# An antibody interface on a tail terminator

The target is a tail terminator, a protein of the kind that caps a bacteriophage tail.

Target sequence, possibly a single domain: MTVELLDWEVPNGIEVLLAWLAPLDGVCGPDRPTGDGWPYRQVTRVTGPDDKVTDFGLYSVHTFATGPDKEAAFTAAADAAQITHRRLLAMAPPLAPQRRIAISGGRIIKADSITATEGPRPEHYGAGELVARQVARYRVELRFAAAL

Starting antibody Fv: VH: QVQLTESGPGLVAPSQSLSITCTVSGFSITYSKFHWVRQPPGKGLEWLVVILYYDVKYYNSALKSRLSISKDNSKSQVFLKMNSLQTDDTAMYYCARKGTPGYWGQGTTLTVSS VL: DIELTQSPATLSVTPGDSVSLSCRASQSVEFVLHWYQQKSHESPRLLIKYADILESGIPSRFSGSGSGTDFTLSINSVETEDFGMYFCQQFVTLSSTFGGGTKLEIK

Co-folded model of the target and the binder:
Amino acid sequence: MTVELLDWEVPNGIEVLLAWLAPLDGVCGPDRPTGDGWPYRQVTRVTGPDDKVTDFGLYSVHTFATGPDKEAAFTAAADAAQITHRRLLAMAPPLAPQRRIAISGGRIIKADSITATEGPRPEHYGAGELVARQVARYRVELRFAAAL
Amino acid sequence: QVQLTESGPGLVAPSQSLSITCTVSGFSITYSKFHWVRQPPGKGLEWLVVILYYDVKYYNSALKSRLSISKDNSKSQVFLKMNSLQTDDTAMYYCARKGTPGYWGQGTTLTVSS
Amino acid sequence: DIELTQSPATLSVTPGDSVSLSCRASQSVEFVLHWYQQKSHESPRLLIKYADILESGIPSRFSGSGSGTDFTLSINSVETEDFGMYFCQQFVTLSSTFGGGTKLEIK
């Protein structure tokens, strides 16, 4: 338990989740949407236990979409959020095997687990009536992979 | 109106390098992800590379040693570079943005011939 | 790398026929598979996303099904505008691949 890990950086959970979501159509990033592409998926970290061996972060994942009217935007966000949800649960146990996730610096990360603590639900977004948002939350357990 | 327009050298000799530019109009490219795909004459589509948000890049494993991708956000341009060209690199080269809606350029032809 | 095998390579039909095109993956691609149409000298056009979701503006005679390794594109009552090439694409990871294509041609 006292072994200090080389390359002290705990994997950035936001970067890991963004890398996992990147193959999906649309855009993903840590910041609010700028309108450059839809659906847009935003990953932010809400909180997590401070464990020097593993990261038990709680992440909020927002899926944004647009449409020609409010109903179309709402439906588009709901549909896109179901894709986001299925993709995230496929990342690790308990519902899927661990996946290898390549991130910056040539590092490979595997999550020990991912669990939805709140499934996708609509949440108001004030960027006008033609953008809709679905929000979900996930508990993600990450461990250090060996540095390359 | 969103448009993607590829431009390149057309004809290149074997062993030389290719540089193709995708010029984007109608939206900012800063947060978009862009793909390059090629299609040899009479054959299917082959995915080459993607550049993501925060300049993260993934390459076709068979071609990764010869490919690079970059973008210039201020010029709204995405660039493909391929080294050590061979005749079987002859193809139509497309840039594409994925998303809803998704956009493809019209393509630019590269011929590699001595 | 994940290979996608499309069959048949060529499908000759009369307008009004209903057809099914197959795409089989060498390993699971879950649901992350798109279908494209490409007419002569044109860029590919997205038809079906994520195996079974019809892209906006695509006629309802097109549909997709499957998951894992076996996927089908169906065209109910082929119209003359439907002739051309059809490709599947997987991107379960960012190292994407396309199938070899199926040519749909008039009998």

The site joins the stretch from Trp20 to Cys28, including the Pro23–Gly26 loop, with a helical face running from Asp79 to Ala90. Loop residues Thr34, Asp36 and Arg99 lie alongside.

Numbering is sequential along each chain. Antibody residues are marked heavy or light, and all others belong to the target. Nothing here is measured in a lab: structures and outcomes alike are computed. Each mutant is built on, and compared with, the template, the leading design at that point.

## The Asp25 loop and its neighbours

We begin with heavy Lys98→Asp/light Phe91→Val, in the CDR3 loops. The lysine grazes Asp25 and Gly26, and the phenylalanine rests on Pro23. We'd expect binding stronger than the starting template's. Both new residues make only faint contact, but light Tyr50 gains a hydrogen bond to the Asp25 side chain, so the benefit may be indirect. This mutant becomes the template.

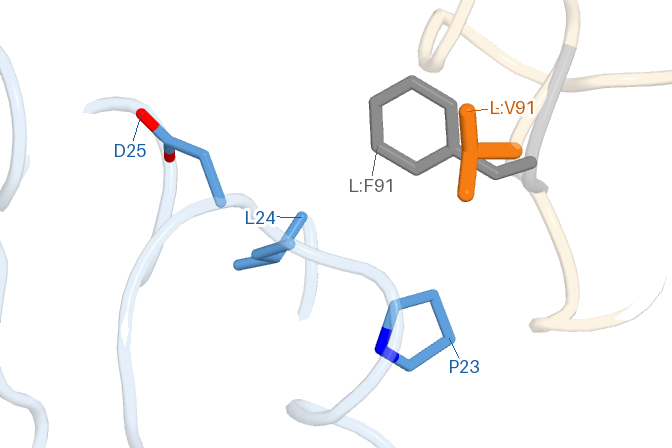
Light Phe91→Val near Pro23, Leu24 and Asp25, with the old side chain gray, the new one orange and target residues blue. Only one of the repeated predictions is pictured each time, with dashes for its possible hydrogen bonds; the text counts only contacts that most of the models share.

In heavy Ser28→Ala/light Lys49→Pro, the CDR-H1 serine hydrogen-bonds to Asp36 and the framework lysine brushes Asp25. The antibody ends up binding far worse in the prediction. Alanine has no hydroxyl for that bond, and proline makes no lasting contact and may distort the framework. The template stays.

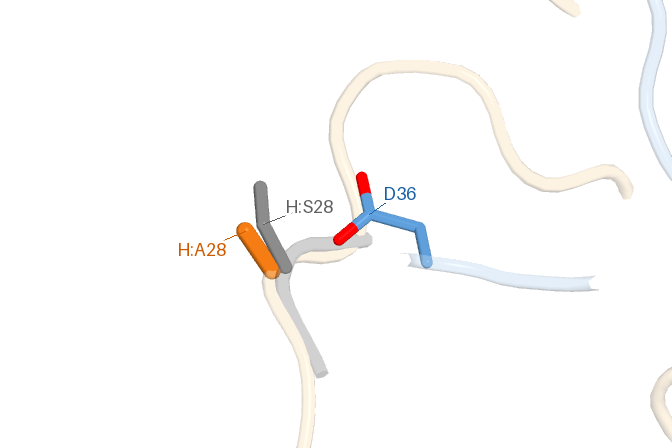
Heavy Ser28→Ala beside Asp36, with the old binder laid onto the new pose.

Light Glu30→Leu/light Tyr50→Leu replaces a CDR-L1 salt bridge to Arg99 and a CDR-L2 ring that lies against Leu24, Asp25 and Ile83 while hydrogen-bonding to Asp25. The pair lowers predicted affinity. Light Leu50 keeps the packing, but neither leucine can supply the polar bonds, which probably explains the loss.

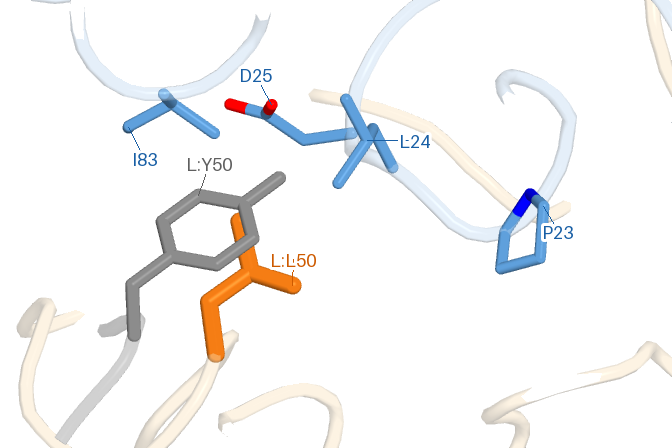
Light Tyr50→Leu among Pro23, Leu24, Asp25 and Ile83.

## The Asp79 helix and the heavy-chain side

Next comes heavy Ser32→Thr/heavy Gly99→Ser/light Ile53→Arg. The serine skims Val27 and Asp36, the glycine skims Asp25, Gly26 and Trp38, and the CDR-L2 isoleucine leans on Ile83. Binding is expected to be stronger than the template's. Heavy Thr32 has no steady partner, but heavy Ser99 hydrogen-bonds to the Pro23 backbone, and light Arg53 to the Asp79 backbone while still covering Ile83. Heavy Tyr53 also gains a bond to the Cys28 backbone. These bonds plausibly help, though no mutation can be credited alone. This is the new template.

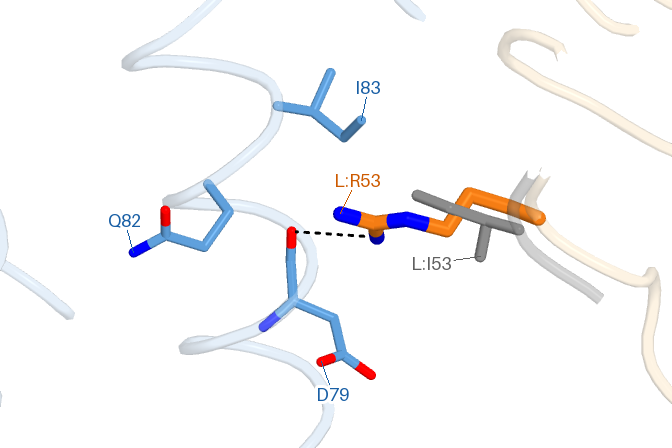
Light Ile53→Arg beside Asp79, Gln82 and Ile83.

Light Ser28→Trp/light Val32→Tyr/light Arg53→Trp changes residues with slight contacts to Arg99 and Arg87, respectively, plus the arginine bonded to Asp79. The modelled antibody ends up binding worse. Light Tyr32 meets Leu24 and Arg87, light Trp28 finds no partner, and light Trp53 covers Asp79 and Ile83 without the hydrogen bond. The pose shifts, perhaps to accommodate the bulk.

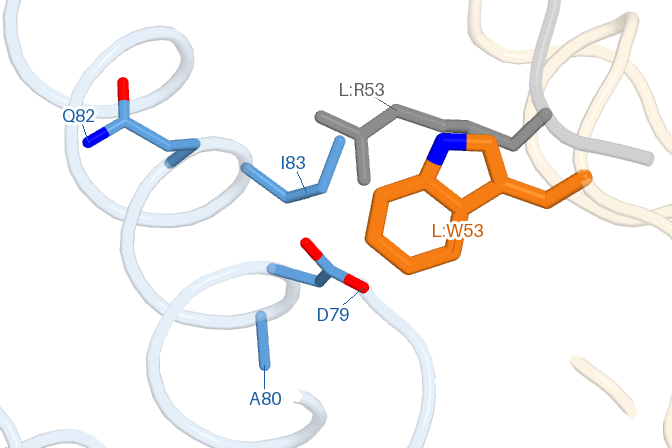
Light Arg53→Trp with Asp79, Ala80, Gln82 and Ile83.

In heavy Tyr54→Phe/heavy Asp98→Glu, the CDR-H2 tyrosine just reaches Cys28, while the aspartate now sits against Asp25 and hydrogen-bonds to the Gly26 backbone. These mutations compromise computed affinity. Heavy Phe54 meets Leu18, but the glutamate loses the Gly26 bond, and heavy Tyr53 releases Cys28. Keeping the charge may not suffice when the reach changes.

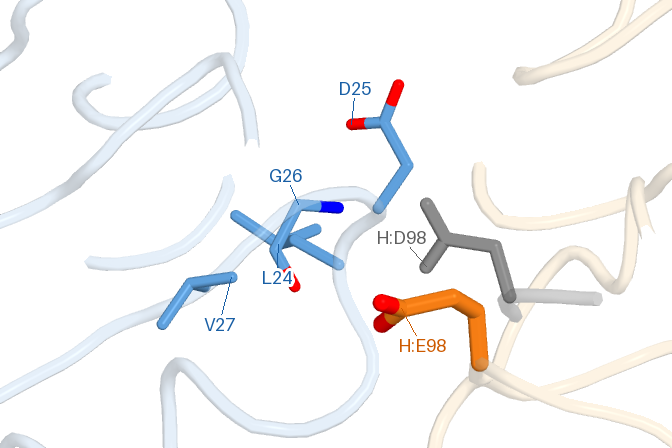
Heavy Asp98→Glu alongside Leu24, Asp25, Gly26 and Val27.

## The CDR1 loops and the arginine patch

Consider heavy Tyr31→Asn/light Phe31→Trp/light Val91→Pro. The tyrosine rests on Asp36, the phenylalanine spans Ile83, Arg86 and Arg87, and the valine grazes Pro23. We'd expect weaker binding than the template's. The asparagine hydrogen-bonds to Thr34, and the light-chain replacements keep the same partners. However, the antibody's bonds to the Gly26 and Cys28 backbone disappear, a possible cause.

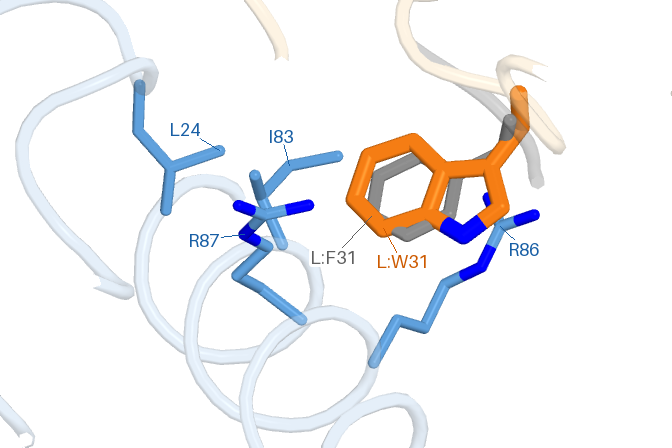
Light Phe31→Trp with Leu24, Ile83, Arg86 and Arg87.

Heavy Tyr54→Asp/light Glu30→Gly/light Arg53→Lys alters the faint Cys28 contact, the Asp79 bond, and a glutamate that now bridges Arg87 and Arg99 while touching Trp20 and Ala90. Predicted binding ends up worse. The aspartate has no stable contact, glycine forfeits the salt bridges, and lysine only brushes Ile83. Losing polar anchors at both ends of the helical face probably matters.

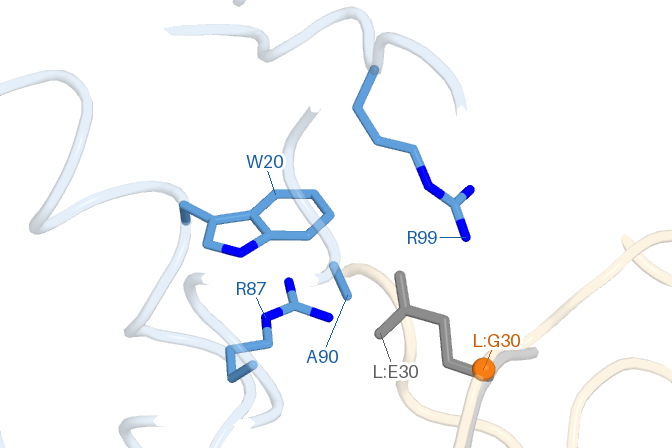
Light Glu30→Gly near Trp20, Arg87, Ala90 and Arg99.

Heavy Asp98→Trp/light Phe31→Met replaces the Gly26 partner and the ring spanning Ile83, Arg86 and Arg87. Together they reduce modelled affinity. Methionine keeps those helical contacts. Tryptophan bonds to the Pro23 backbone instead of Gly26, while heavy Ser99 loses its own Pro23 bond, suggesting that the large ring displaces its neighbour.

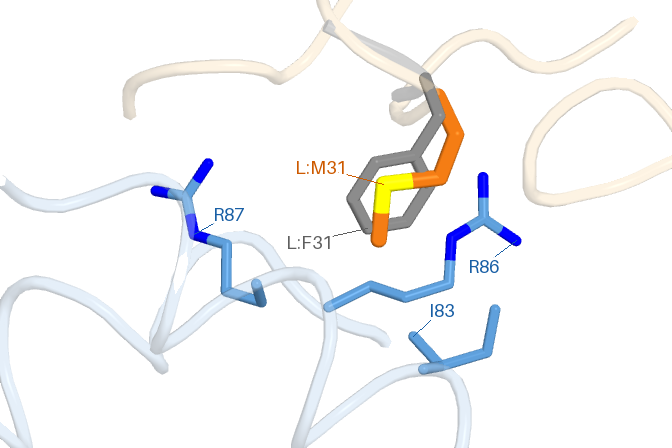
Light Phe31→Met against Ile83, Arg86 and Arg87.

## Between the loop and the helix

Light Phe31→Trp/light Tyr50→Trp/light Arg53→Gln changes residues that all touch Ile83, including the hydrogen-bond partners of Asp25 and Asp79. Binding should be far weaker than the template's, by prediction. No reliable arrangement of the complex emerges, so contacts cannot explain the result.

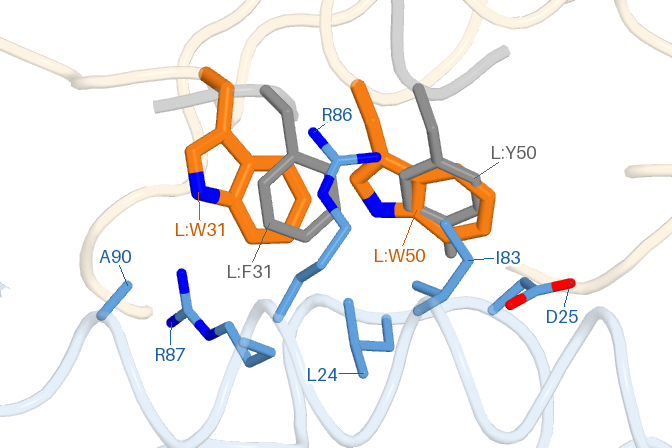
Light Tyr50→Trp and light Phe31→Trp with Leu24, Asp25, Ile83, Arg86, Arg87 and Ala90.

With heavy Tyr31→Phe/light Tyr50→Arg, the tyrosines at Asp36 and Asp25 both change. The antibody ends up binding far worse in the computation. Arginine might seem a natural partner for Asp25, but the placement is too uncertain to show any such pairing.

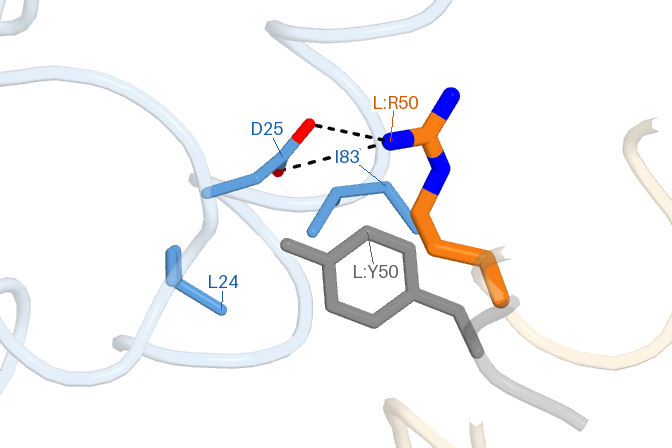
Light Tyr50→Arg with Leu24, Asp25 and Ile83.

Light Glu30→Asn/light Lys49→Tyr/light Tyr50→Leu replaces the bridges to Arg87 and Arg99, a salt bridge the lysine now makes with Asp25, and the tyrosine's Asp25 bonds. The combination weakens predicted affinity. Asparagine hydrogen-bonds to Arg87, while the other replacements merely lie against Asp25. Light Arg53 gains a salt bridge to Asp79, apparently too little compensation.

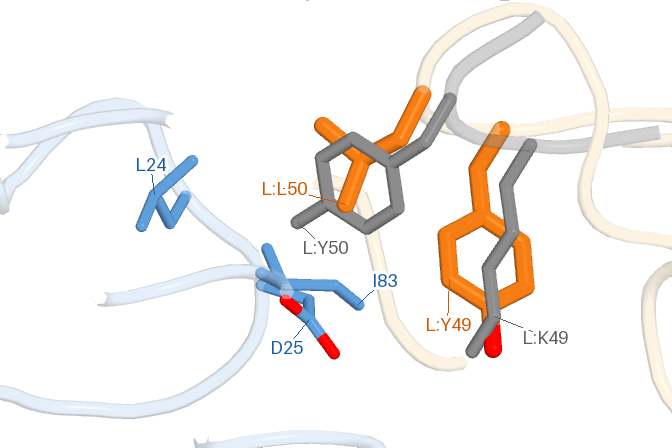
Light Tyr50→Leu and light Lys49→Tyr around Leu24, Asp25 and Ile83.

## Around Gly26 and Arg86

Heavy Asp98→Asn/light Phe31→Trp revisits the Gly26 bond and the ring over Ile83, Arg86 and Arg87. We'd expect binding to fall below the template's. Asparagine touches Gly26 without bonding, and although tryptophan keeps the helical contacts, light Glu30 loses Trp20 and its Arg87 bridge. The larger ring may disturb its neighbour.

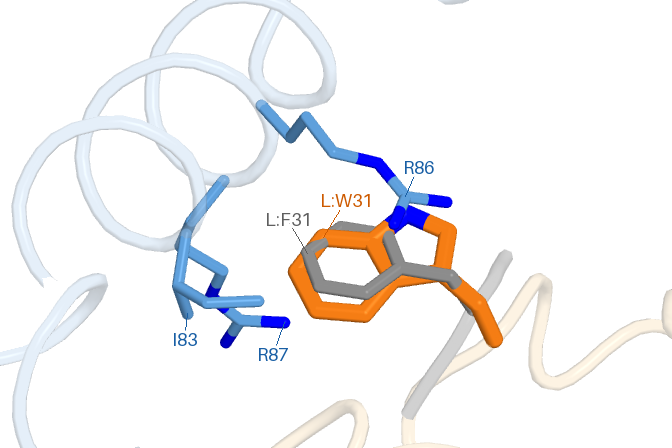
Light Phe31→Trp beside Ile83, Arg86 and Arg87.

Heavy Tyr31→Met/light Phe31→Glu removes the rings lying on Asp36 and across the helix. The mutant ends up a poorer binder in the prediction. Methionine only skims Val27. Glutamate forms a salt bridge with Arg86 but gives up Ile83 and Arg87, so the charge pair seems not to repay the lost packing.

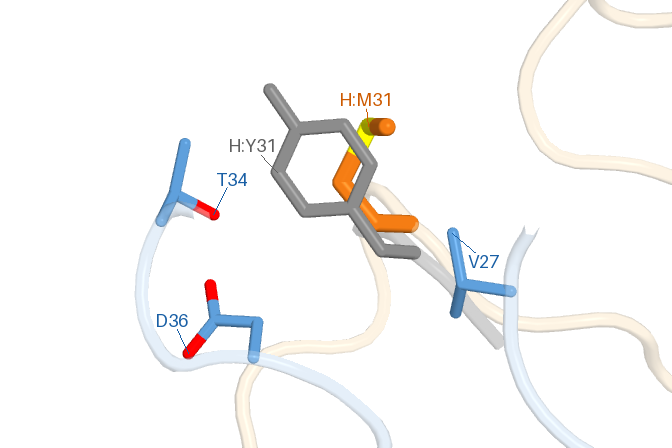
Heavy Tyr31→Met near Val27, Thr34 and Asp36.

## Leu24, Asp25 and Ile83

In light Tyr50→Ala/light Thr93→Ile, the tyrosine links Leu24 and Asp25 with Ile83, and the CDR-L3 threonine grazes Pro23. The pair sharply reduces computed affinity. Alanine retains only Ile83, isoleucine brushes Arg99, and the pose shifts. The missing ring and hydroxyl probably leave the loop poorly held.

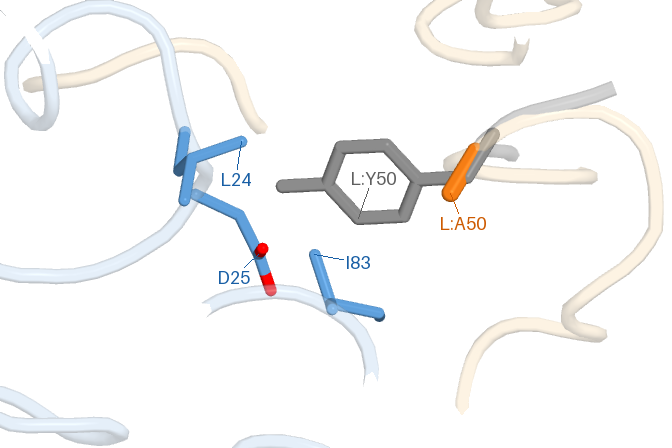
Light Tyr50→Ala with Leu24, Asp25 and Ile83.

Heavy Tyr31→Asn/heavy Asp98→Asn/light Tyr50→Trp changes the partners of Asp36, Gly26 and Asp25. We'd expect far weaker binding than the template's. Heavy Asn31 keeps Asp36, and tryptophan lies against Asp25 and Ile83, but hydrogen bonds to Pro23, Asp25 and Gly26 vanish. Packing alone seems insufficient here.

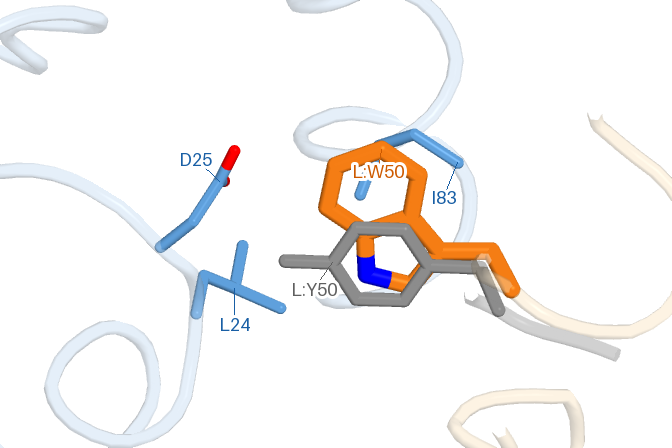
Light Tyr50→Trp against Leu24, Asp25 and Ile83.

## What the target asks of a binder

The best design carries heavy Ser32→Thr/heavy Lys98→Asp/heavy Gly99→Ser/light Ile53→Arg/light Phe91→Val. Its interface is confidently modelled, and it is predicted to bind better than the start.

Final sequence: VH: QVQLTESGPGLVAPSQSLSITCTVSGFSITYTKFHWVRQPPGKGLEWLVVILYYDVKYYNSALKSRLSISKDNSKSQVFLKMNSLQTDDTAMYYCARDSTPGYWGQGTTLTVSS VL: DIELTQSPATLSVTPGDSVSLSCRASQSVEFVLHWYQQKSHESPRLLIKYADRLESGIPSRFSGSGSGTDFTLSINSVETEDFGMYFCQQVVTLSSTFGGGTKLEIK

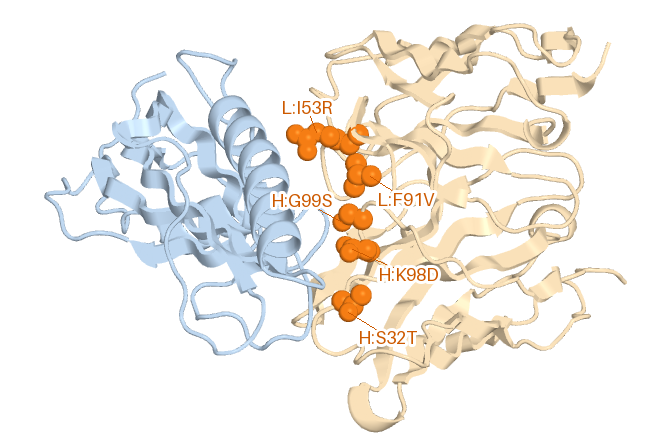
The whole final complex, target pale blue and binder pale orange, with side chains that differ from the start as orange spheres.

Every mutant combines mutations, so preferences at single positions are inferences. The predictions favor polar partners for the exposed backbone from Pro23 to Cys28: lysine at heavy 33, tyrosine at heavy 53, a short acid at heavy 98 and a small hydroxyl at heavy 99. At Asp25 they favor light Lys49 for charge and light Tyr50 for both ring and hydroxyl.

Along the helix, they favor arginine at light 53 for Asp79 and Ile83, phenylalanine at light 31 across Ile83, Arg86 and Arg87, and glutamate at light 30 for Arg87 and Arg99. Heavy Tyr31 covers Asp36.

The predictions argue against replacing light Tyr50 or heavy Asp98, neutralizing light Glu30, putting proline at light 49, or crowding the helical face with tryptophan. Here, added bulk does not appear to make up for lost hydrogen bonds and salt bridges.